A binder at this site had to satisfy two kinds of chemistry at once: exposed strand backbone that needs hydrogen-bond partners, and a helical surface where hydrophobic side chains lie beside charged ones. The target was a phosphomevalonate dehydratase small subunit-like domain-containing protein from Planctomycetota, possibly just one domain of it, and the binder was a 76-residue minibinder. Nothing was measured experimentally; all structures and binding effects are computational predictions.

Target sequence: MVKGRASGRALVCRAPFSFLGDVDMDTGEIIASGHERRGESIAGRVMIYPETKGSSSGCVVLMVLAKKGRQPAAIVLSKPADPNIVEGAIIAGVTLLCEPDEDLVASVPHGAVVEADAFEGLVRWLEPD

Starting binder: MRIVPNKSIYVYEVERLDDGSIRFRYERKNKNGEPEEEGYLTVSPDGTMRFSTPDKDHTAKYDPDVYDFLLKKFFD

Folding the sequences together gives this model.
């Protein structure tokens, strides 16, 4: 049985994310000039963003990161998960959710501890007091 | 505690086939946890990857090291 639940600090991005263009393949650091989260690593994070942009090459980046132990803990997309990200998430062992009942990019505080559960189809976190 | 339902991709089976390939069986689940669609992903020892769903079927060739990584990761 493959584990379908993961937790980590939320990495919230408001723009579509490109693994091939945005991320250093050795470290998982976001390096794209002008990226709102530039300098932060995706390693171990619960990534929350609208959609993945790019080709099947993004799947390769996730796999390379997973070989190095730098893959994200989970990916939560606002939009439907396309086949390329599904393939990449499966190979890299990354929990994948999509199409939430509310806009999680807007609702989840960046850096909050988030649990993503693909078995139950739930994203959960504690709101600050 | 905030709790928000999502659709999800759930891998429910990882199997080593007779030819040595590793097959992942997964389902796309709706927000009620019910399967909407099933598919599979098979990775052969030579690095060939086959992705198949009712709507899409394709293959890609990867470095054979990806197979060794997956074998170690899922089967020790």
């Amino acid at each position: 049985m493959v584990k379908g639940r993961a937790s980590g600090r939320a990495l919230v991005c408001r723009a579509p994310f490109s693994f091939l263009g945005d991320v250093d393949m050795d470290t998982g650091e976001i390096i794209a000039s002008g990226h709102e989260r530039r300098g932060e690593s995706i390693a171990g994070r619960v990534m929350i963003y609208p959609e993945t942009k790019g080709s099947s090459s993004g799947c390769v980046v996730l796999m390379v990161l997973a070989k190095k132990g730098r893959q994200p803990a989970a990916i939560v997309l606002s939009k439907p998960a396309d086949p390329n990200i599904v393939e990449g998430a499966i190979i890299a062992g990354v929990t994948l959710l999509c199409e939430p009942d509310e806009d999680l990019v807007a609702s989840v505080p960046h850096g909050a501890v988030v649990e993503a559960d693909a078995f139950e189809g739930l994203v959960r976190w504690l709101e600050p007091d | 505690m905030r709790i928000v339902p999502n659709k999800s991709i759930y891998v429910y089976e990882v199997e080593r086939l007779d030819d040595g390939s590793i097959r992942f069986r997964y389902e796309r689940k709706n927000k009620n946890g019910e399967p909407e669609e099933e598919g599979y992903l098979t990775v052969s020892p030579d690095g060939t990857m086959r992705f198949s769903t009712p709507d899409k079927d394709h293959t890609a060739k990867y470095d054979p090291d990806v197979y060794d990584f997956l074998l170690k990761k899922f089967f020790d």

The binder's first strand formed backbone hydrogen bonds with target residues including Leu96, Cys98, Val123 and Trp125. Its other strands and its helix covered the target's helical face around Glu87, Ile90 and Ile91. Each variant was built on the best design so far, the parent sequence, and compared with it.

The first variant combined S8D, F51P and F69Q. Binder Ser8 had hydrogen-bonded to the backbone of target Ala118, Phe51 in the fourth strand had covered target Pro83, Val86 and Glu87, and helical Phe69 had met target Ala66 and Lys67. Under this variant, the predicted interaction was strongly disfavoured. Asp8 lost the hydrogen bond, Pro51 only grazed target Glu87, and Gln69 kept only target Lys67. Proline suits strands poorly, but any of the three could have contributed.

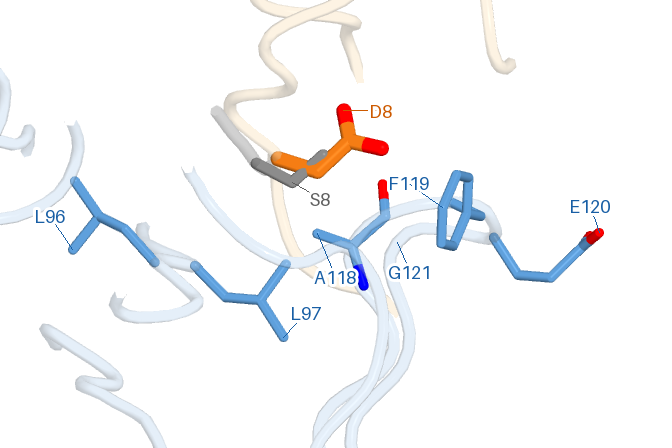
S8D is shown with the old side chain in gray, the new one in orange, and target residues including Leu97 and Ala118 in blue. Here and below, any dashes link polar atoms that lie close in one sampled model; the text goes by what most predictions agree on, which may be fewer bonds.

Next came L41M and L70A. Binder Leu41, in the third strand, had rested against target Glu87, Ile90 and Ile91, and helical Leu70 against that same Ile91. The binder bearing both was predicted to stick about as well as the parent sequence, which was retained. Met41 kept the leucine's partners, while Ala70 hardly reached the target. Binder Phe24 now met target Ile91, perhaps compensating.

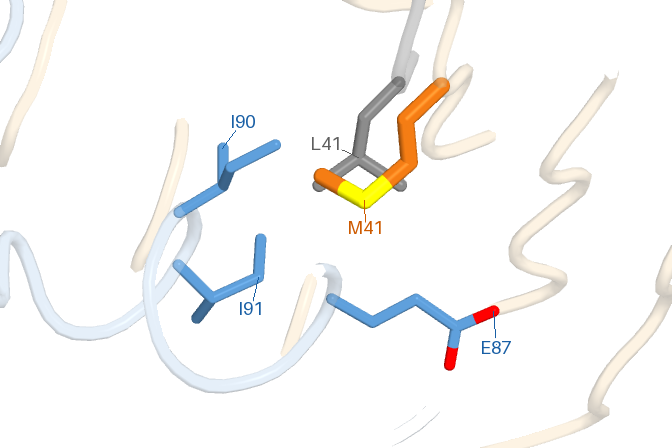
L41M is shown beside target Glu87, Ile90 and Ile91.

N6I replaced a first-strand asparagine that lay against target Leu97 and Pro100 and shared a backbone hydrogen bond with Gly121. The modelled interaction was roughly preserved, and the change was not adopted. Ile6 kept those contacts and added target Cys98, Leu122 and Val123, so the wider packing brought no evident benefit.

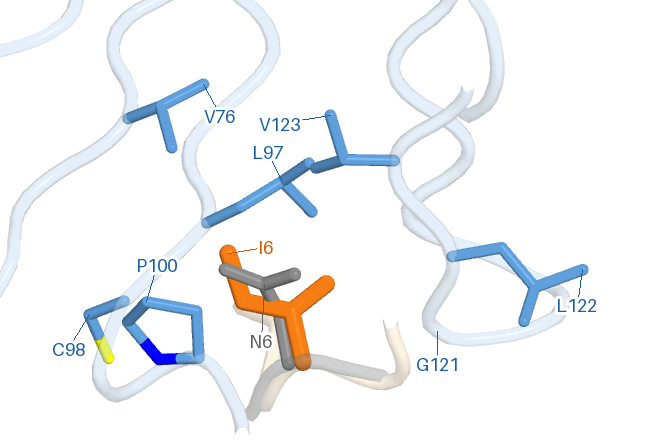
N6I is shown among target Leu97, Pro100, Gly121 and Val123.

Y26V and Y62L exchanged two tyrosines for aliphatic residues. Binder Tyr26, in the second strand, had contacted target Val86 and Ile90, and Tyr62, in the fifth, target Cys59 and Val60. This variant was a keeper, predicted to bind better, and became the parent sequence. Val26 retained target Ile90 and Leu62 merely brushed target Ile91, while binder Tyr10 and Lys29 gained target Gly4 and Phe119, respectively. Smaller side chains may have let the sheet settle more comfortably, though this variant could not separate their effects.

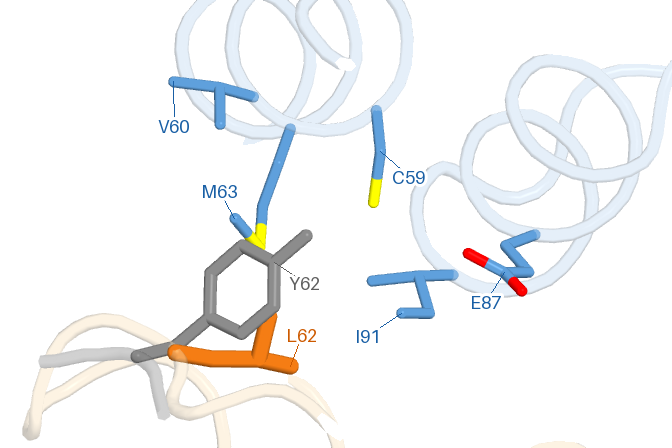
Y62L is shown with target Cys59, Val60 and Ile91.

N6I then reappeared alongside Y10I and V14R, all in the first strand. Binder Asn6 had its earlier partners, Tyr10 touched target Gly4, Ala118 and Phe119, and Val14 touched target Val2. With these changes, the computed interaction was heavily disfavoured. Ile6 again packed broadly, but Ile10 lost target Gly4 and Arg14 found no lasting partner. Thinner packing along the strand was a plausible cause, without any one change being singled out.

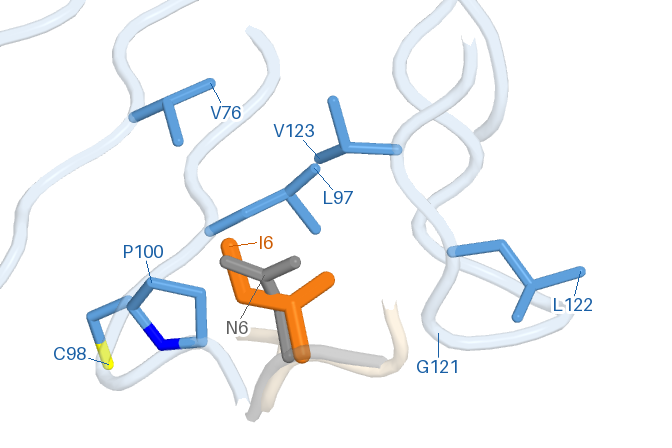
N6I is shown near target Leu97, Cys98, Pro100 and Leu122.

Another variant carried K7W, V11M and D65Q. Binder Lys7 and helical Asp65 had formed salt bridges with target Glu99 and Lys67, respectively, and Val11 had touched target Val2 and Ile90. This binder was expected to stick less well than the parent sequence. Trp7 preserved the backbone bond to target Cys98, but both salt bridges disappeared and Met11 lost target Val2. Giving up complementary charges probably contributed.

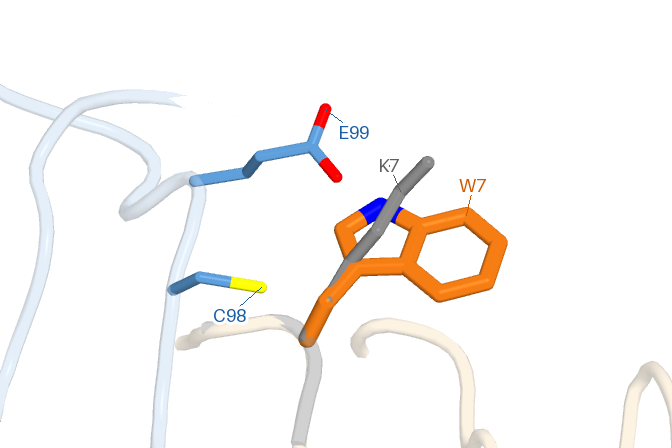
K7W is shown beside target Cys98 and Glu99.

R2D, F24A and D63A followed. Binder Arg2 had bridged target Glu102 and Glu127, second-strand Phe24 had leaned on target Ile90, and the binder's loop residue Asp63 had no regular contact. The predicted interaction was greatly weakened. Asp2 kept the backbone bond to target Trp125 but placed a negative charge near Glu127, and neither alanine held a contact. Charge repulsion and lost hydrophobic cover were both likely costs.

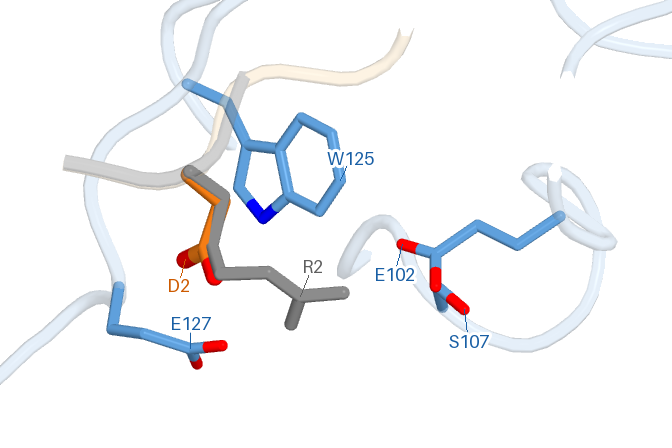
R2D is shown with target Glu102, Trp125 and Glu127.

L62Y restored the original tyrosine where binder Leu62 had only skimmed target Ile91. This variant was dropped, with weaker predicted binding. Yet Tyr62 packed against target Ser56, Cys59 and Val60 and hydrogen-bonded to Glu87 and the Ser56 backbone. Meanwhile binder Tyr10 and Val14 lost contacts, suggesting that accommodating the ring displaced the first strand. With Val26 present, leucine was preferred despite touching less.

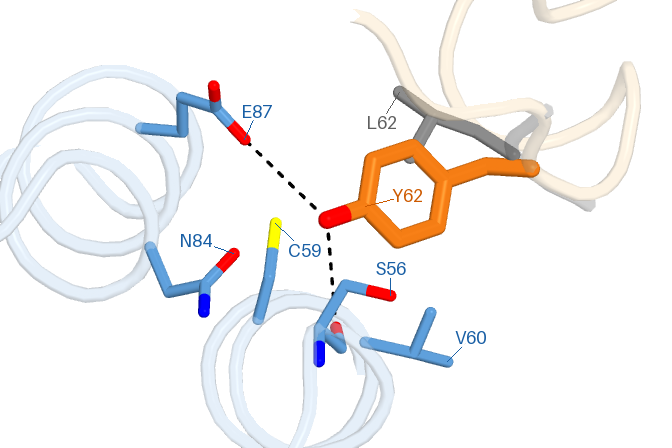
L62Y is shown near target Ser56, Cys59, Val60 and Glu87, with the old binder laid onto the new pose.

K29H altered a second-strand lysine that lay against target Phe119. Under this variant, the modelled interaction was favoured, and it became the parent sequence. His29 kept the packing and added a hydrogen bond to the backbone of target Phe119, while binder Ile9 gained target Ile90. A compact ring able to pack and hydrogen-bond together probably suited this target loop better than a flexible lysine.

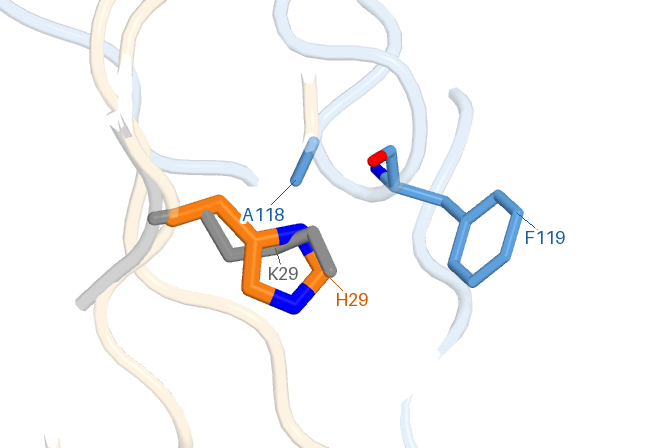
K29H is shown beside target Ala118 and Phe119.

R2Y and H29Q changed the binder's arginine between target Glu102 and Glu127 and its histidine at target Phe119. The resulting binder was predicted to stick far worse than the parent sequence. Tyr2 hydrogen-bonded to target Glu127 but made no salt bridges, and Gln29 lost the backbone bond, scarcely reaching the loop. Either loss could have mattered.

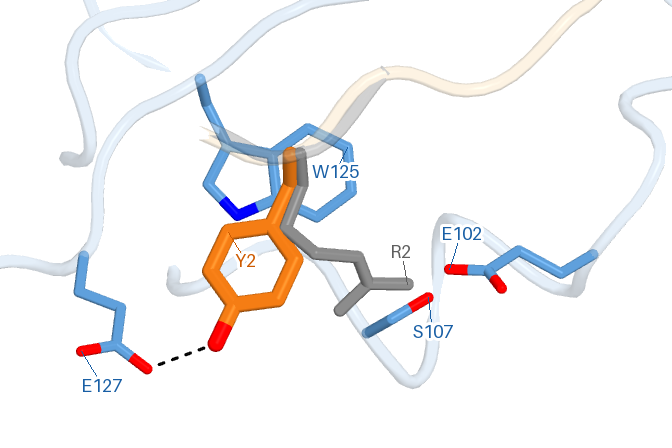
R2Y is shown with target Glu102, Trp125 and Glu127.

I9Y, V11W and H58Y introduced larger aromatic side chains. Binder Ile9 had touched target Val86, Ile90 and Leu96, pairing with the last through its backbone; Val11 had met target Val2 and Ile90; and fifth-strand His58 had hydrogen-bonded to target Glu87. The computed interaction was severely weakened. Tyr58 kept its bond, but Tyr9 and Trp11 left the hydrophobic patch for the target's Ala118 loop, and the backbone pairing with target Leu96 vanished. The rings were probably too bulky for the strand's original seat.

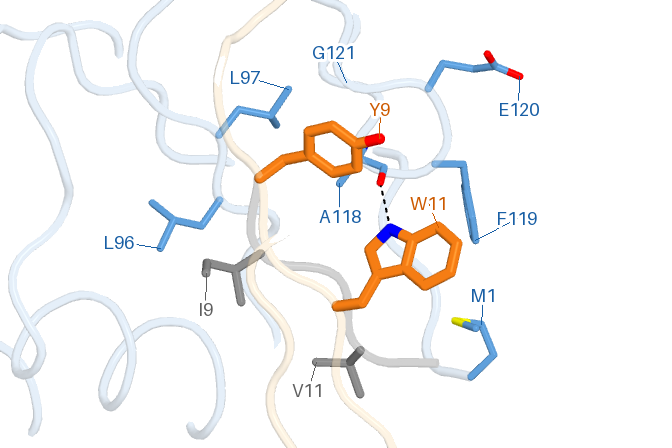
I9Y and V11W are shown near target Leu96, Leu97, Ala118 and Phe119.

N6I was then tried alone on the current parent sequence, where Asn6 still touched target Leu97 and Pro100. It was dropped, being predicted to bind worse. Ile6 made its familiar extra contacts, but binder Ser8, Ile9 and Lys31 lost packing against target Leu97, Ile90 and Glu99, respectively. Given its earlier neutral result, isoleucine seemed to offer no net gain, with a cost that depended on the surrounding sequence.

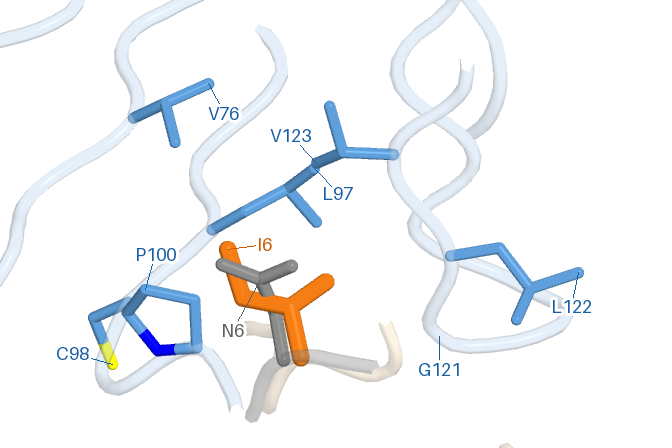
N6I is shown among target Leu97, Cys98, Pro100 and Val123.

I9V, L41M and D65S came together. Binder Ile9 had contacted target Val86, Ile90 and Leu96, Leu41 had covered target Glu87, Ile90 and Ile91, and Asp65 had paired with target Lys67. The predicted interaction was disfavoured. Val9 no longer reached target Ile90, Met41 lost target Ile91, and Ser65 gave up the salt bridge. L41M had been tolerated in an earlier pair, which pointed tentatively to the other two changes.

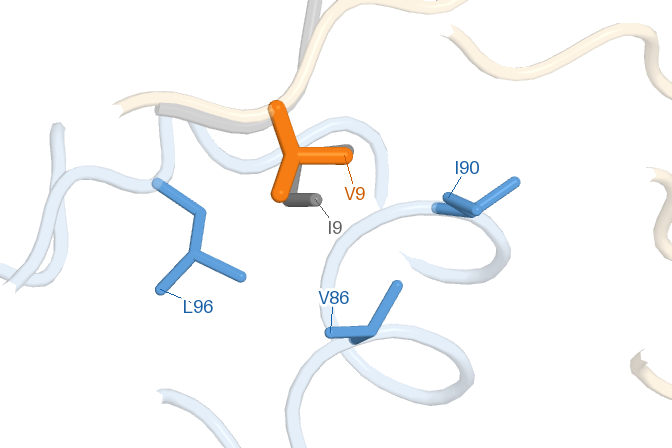
I9V is shown beside target Val86, Ile90 and Leu96.

R2H and K31R involved two basic binder residues. Arg2 had bridged target Glu102 and Glu127, while Lys31, in a loop, had paired with target Asp101 and hydrogen-bonded to the Glu99 backbone. This binder was expected to stick about as well as the parent sequence, which stayed in place. Arg31 reproduced the lysine's contacts, and His2 packed against target Trp125 and hydrogen-bonded to Glu127. The salt bridges at binder position 2 therefore appeared dispensable, at least alongside Arg31, hinting that H29Q had mattered in the earlier pair.

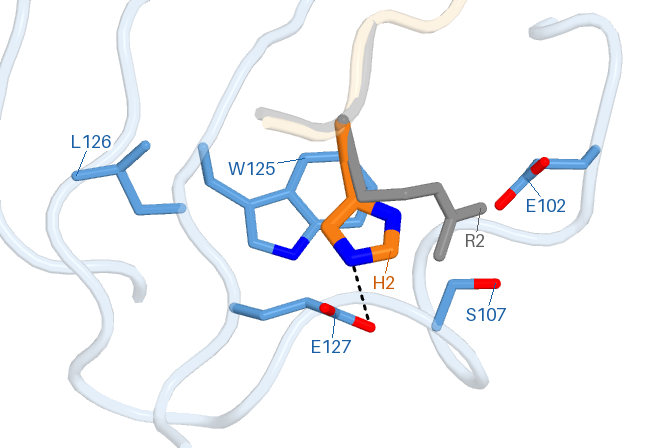
R2H is shown with target Glu102, Trp125 and Glu127.

I3V and P5I lay early in the first strand, where binder Ile3 had touched target Leu122 and Pro5 had made a backbone hydrogen bond with target Asp101. The modelled interaction was much weakened. Val3 took over contacts of binder Val4, and Ile5 those of binder Asn6, while His29 lost target Phe119. The strand had apparently slipped by one residue; proline may have helped set its register, although it was not changed alone.

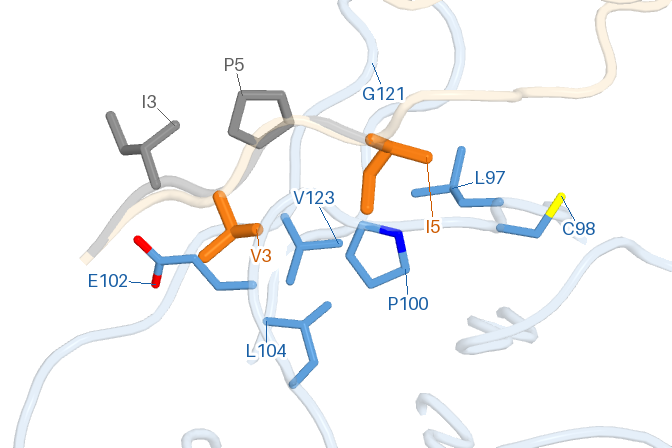
P5I and I3V are shown near target Leu97, Pro100, Leu104, Gly121 and Val123.

M49V, F51Y and A60N lay in the fourth and fifth strands. Binder Met49 had touched target Glu87, Phe51 had covered target Val86, Glu87 and Ile90, and Ala60 had no consistent partner. This variant was a keeper, with better predicted binding. Val49 met target Glu87 and Ile91, Tyr51 lay across target Pro83, Val86 and Glu87, and Asn60 touched target Ser56 and hydrogen-bonded to Glu87. Together they may have fitted the helical face better while giving its glutamate another polar partner.

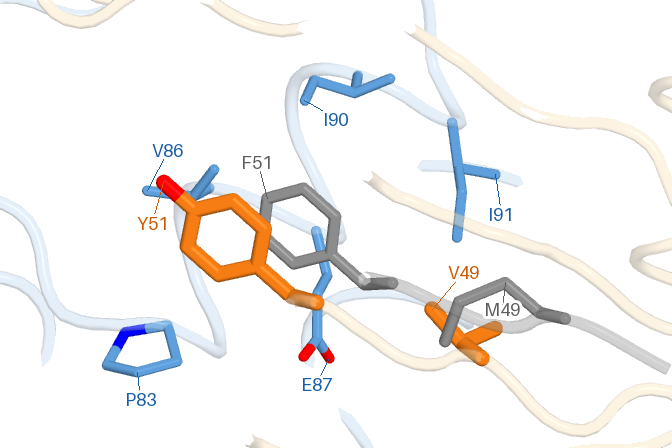
F51Y and M49V are shown against target Pro83, Val86, Glu87, Ile90 and Ile91.

That variant was the best overall. It carried Y26V, K29H, M49V, F51Y, A60N and Y62L, had a confidently modelled interface, and was predicted to bind far better than the starting design.

Final binder: MRIVPNKSIYVYEVERLDDGSIRFRVERHNKNGEPEEEGYLTVSPDGTVRYSTPDKDHTNKLDPDVYDFLLKKFFD

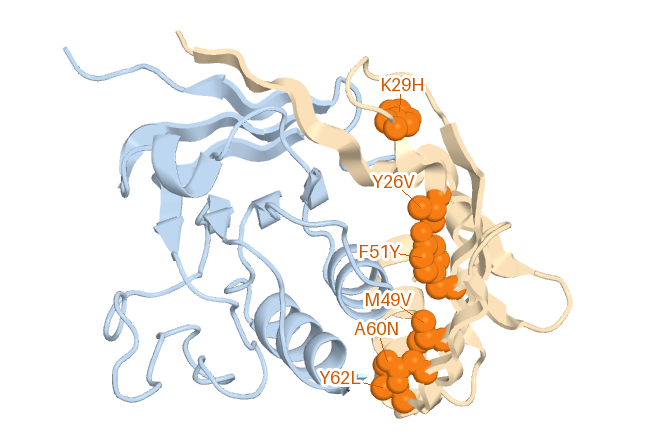
The final complex is shown with the target in pale blue, the binder in pale orange, and side chains that differ from the start as orange spheres.

For this target, the predictions favoured a first strand held in register by backbone hydrogen bonds, retaining binder Ile3, Pro5 and Asn6, with branched aliphatic Ile9 and Val11 facing target Val86, Ile90 and Leu96. They favoured histidine at binder position 29 against target Phe119, and leucine over tyrosine at 62 alongside Val26. Over the helical face, the preferred binder combined hydrophobic Phe24, Leu41 and Val49 with aromatic Tyr51, while His58 and Asn60 supplied hydrogen bonds to target Glu87. Complementary charges at binder positions 7, 31 and 65 accompanied the best design, though their individual worth was untested, and position 2 accepted arginine or, alongside Arg31, histidine.

On the evidence of combined changes, the predictions argued against bulky rings at binder positions 9 and 11, an acid at 2, proline at 51 and glutamine at 29. The single changes N6I and L62Y added a broader caution: a side chain that touched more of the target did not necessarily improve predicted binding.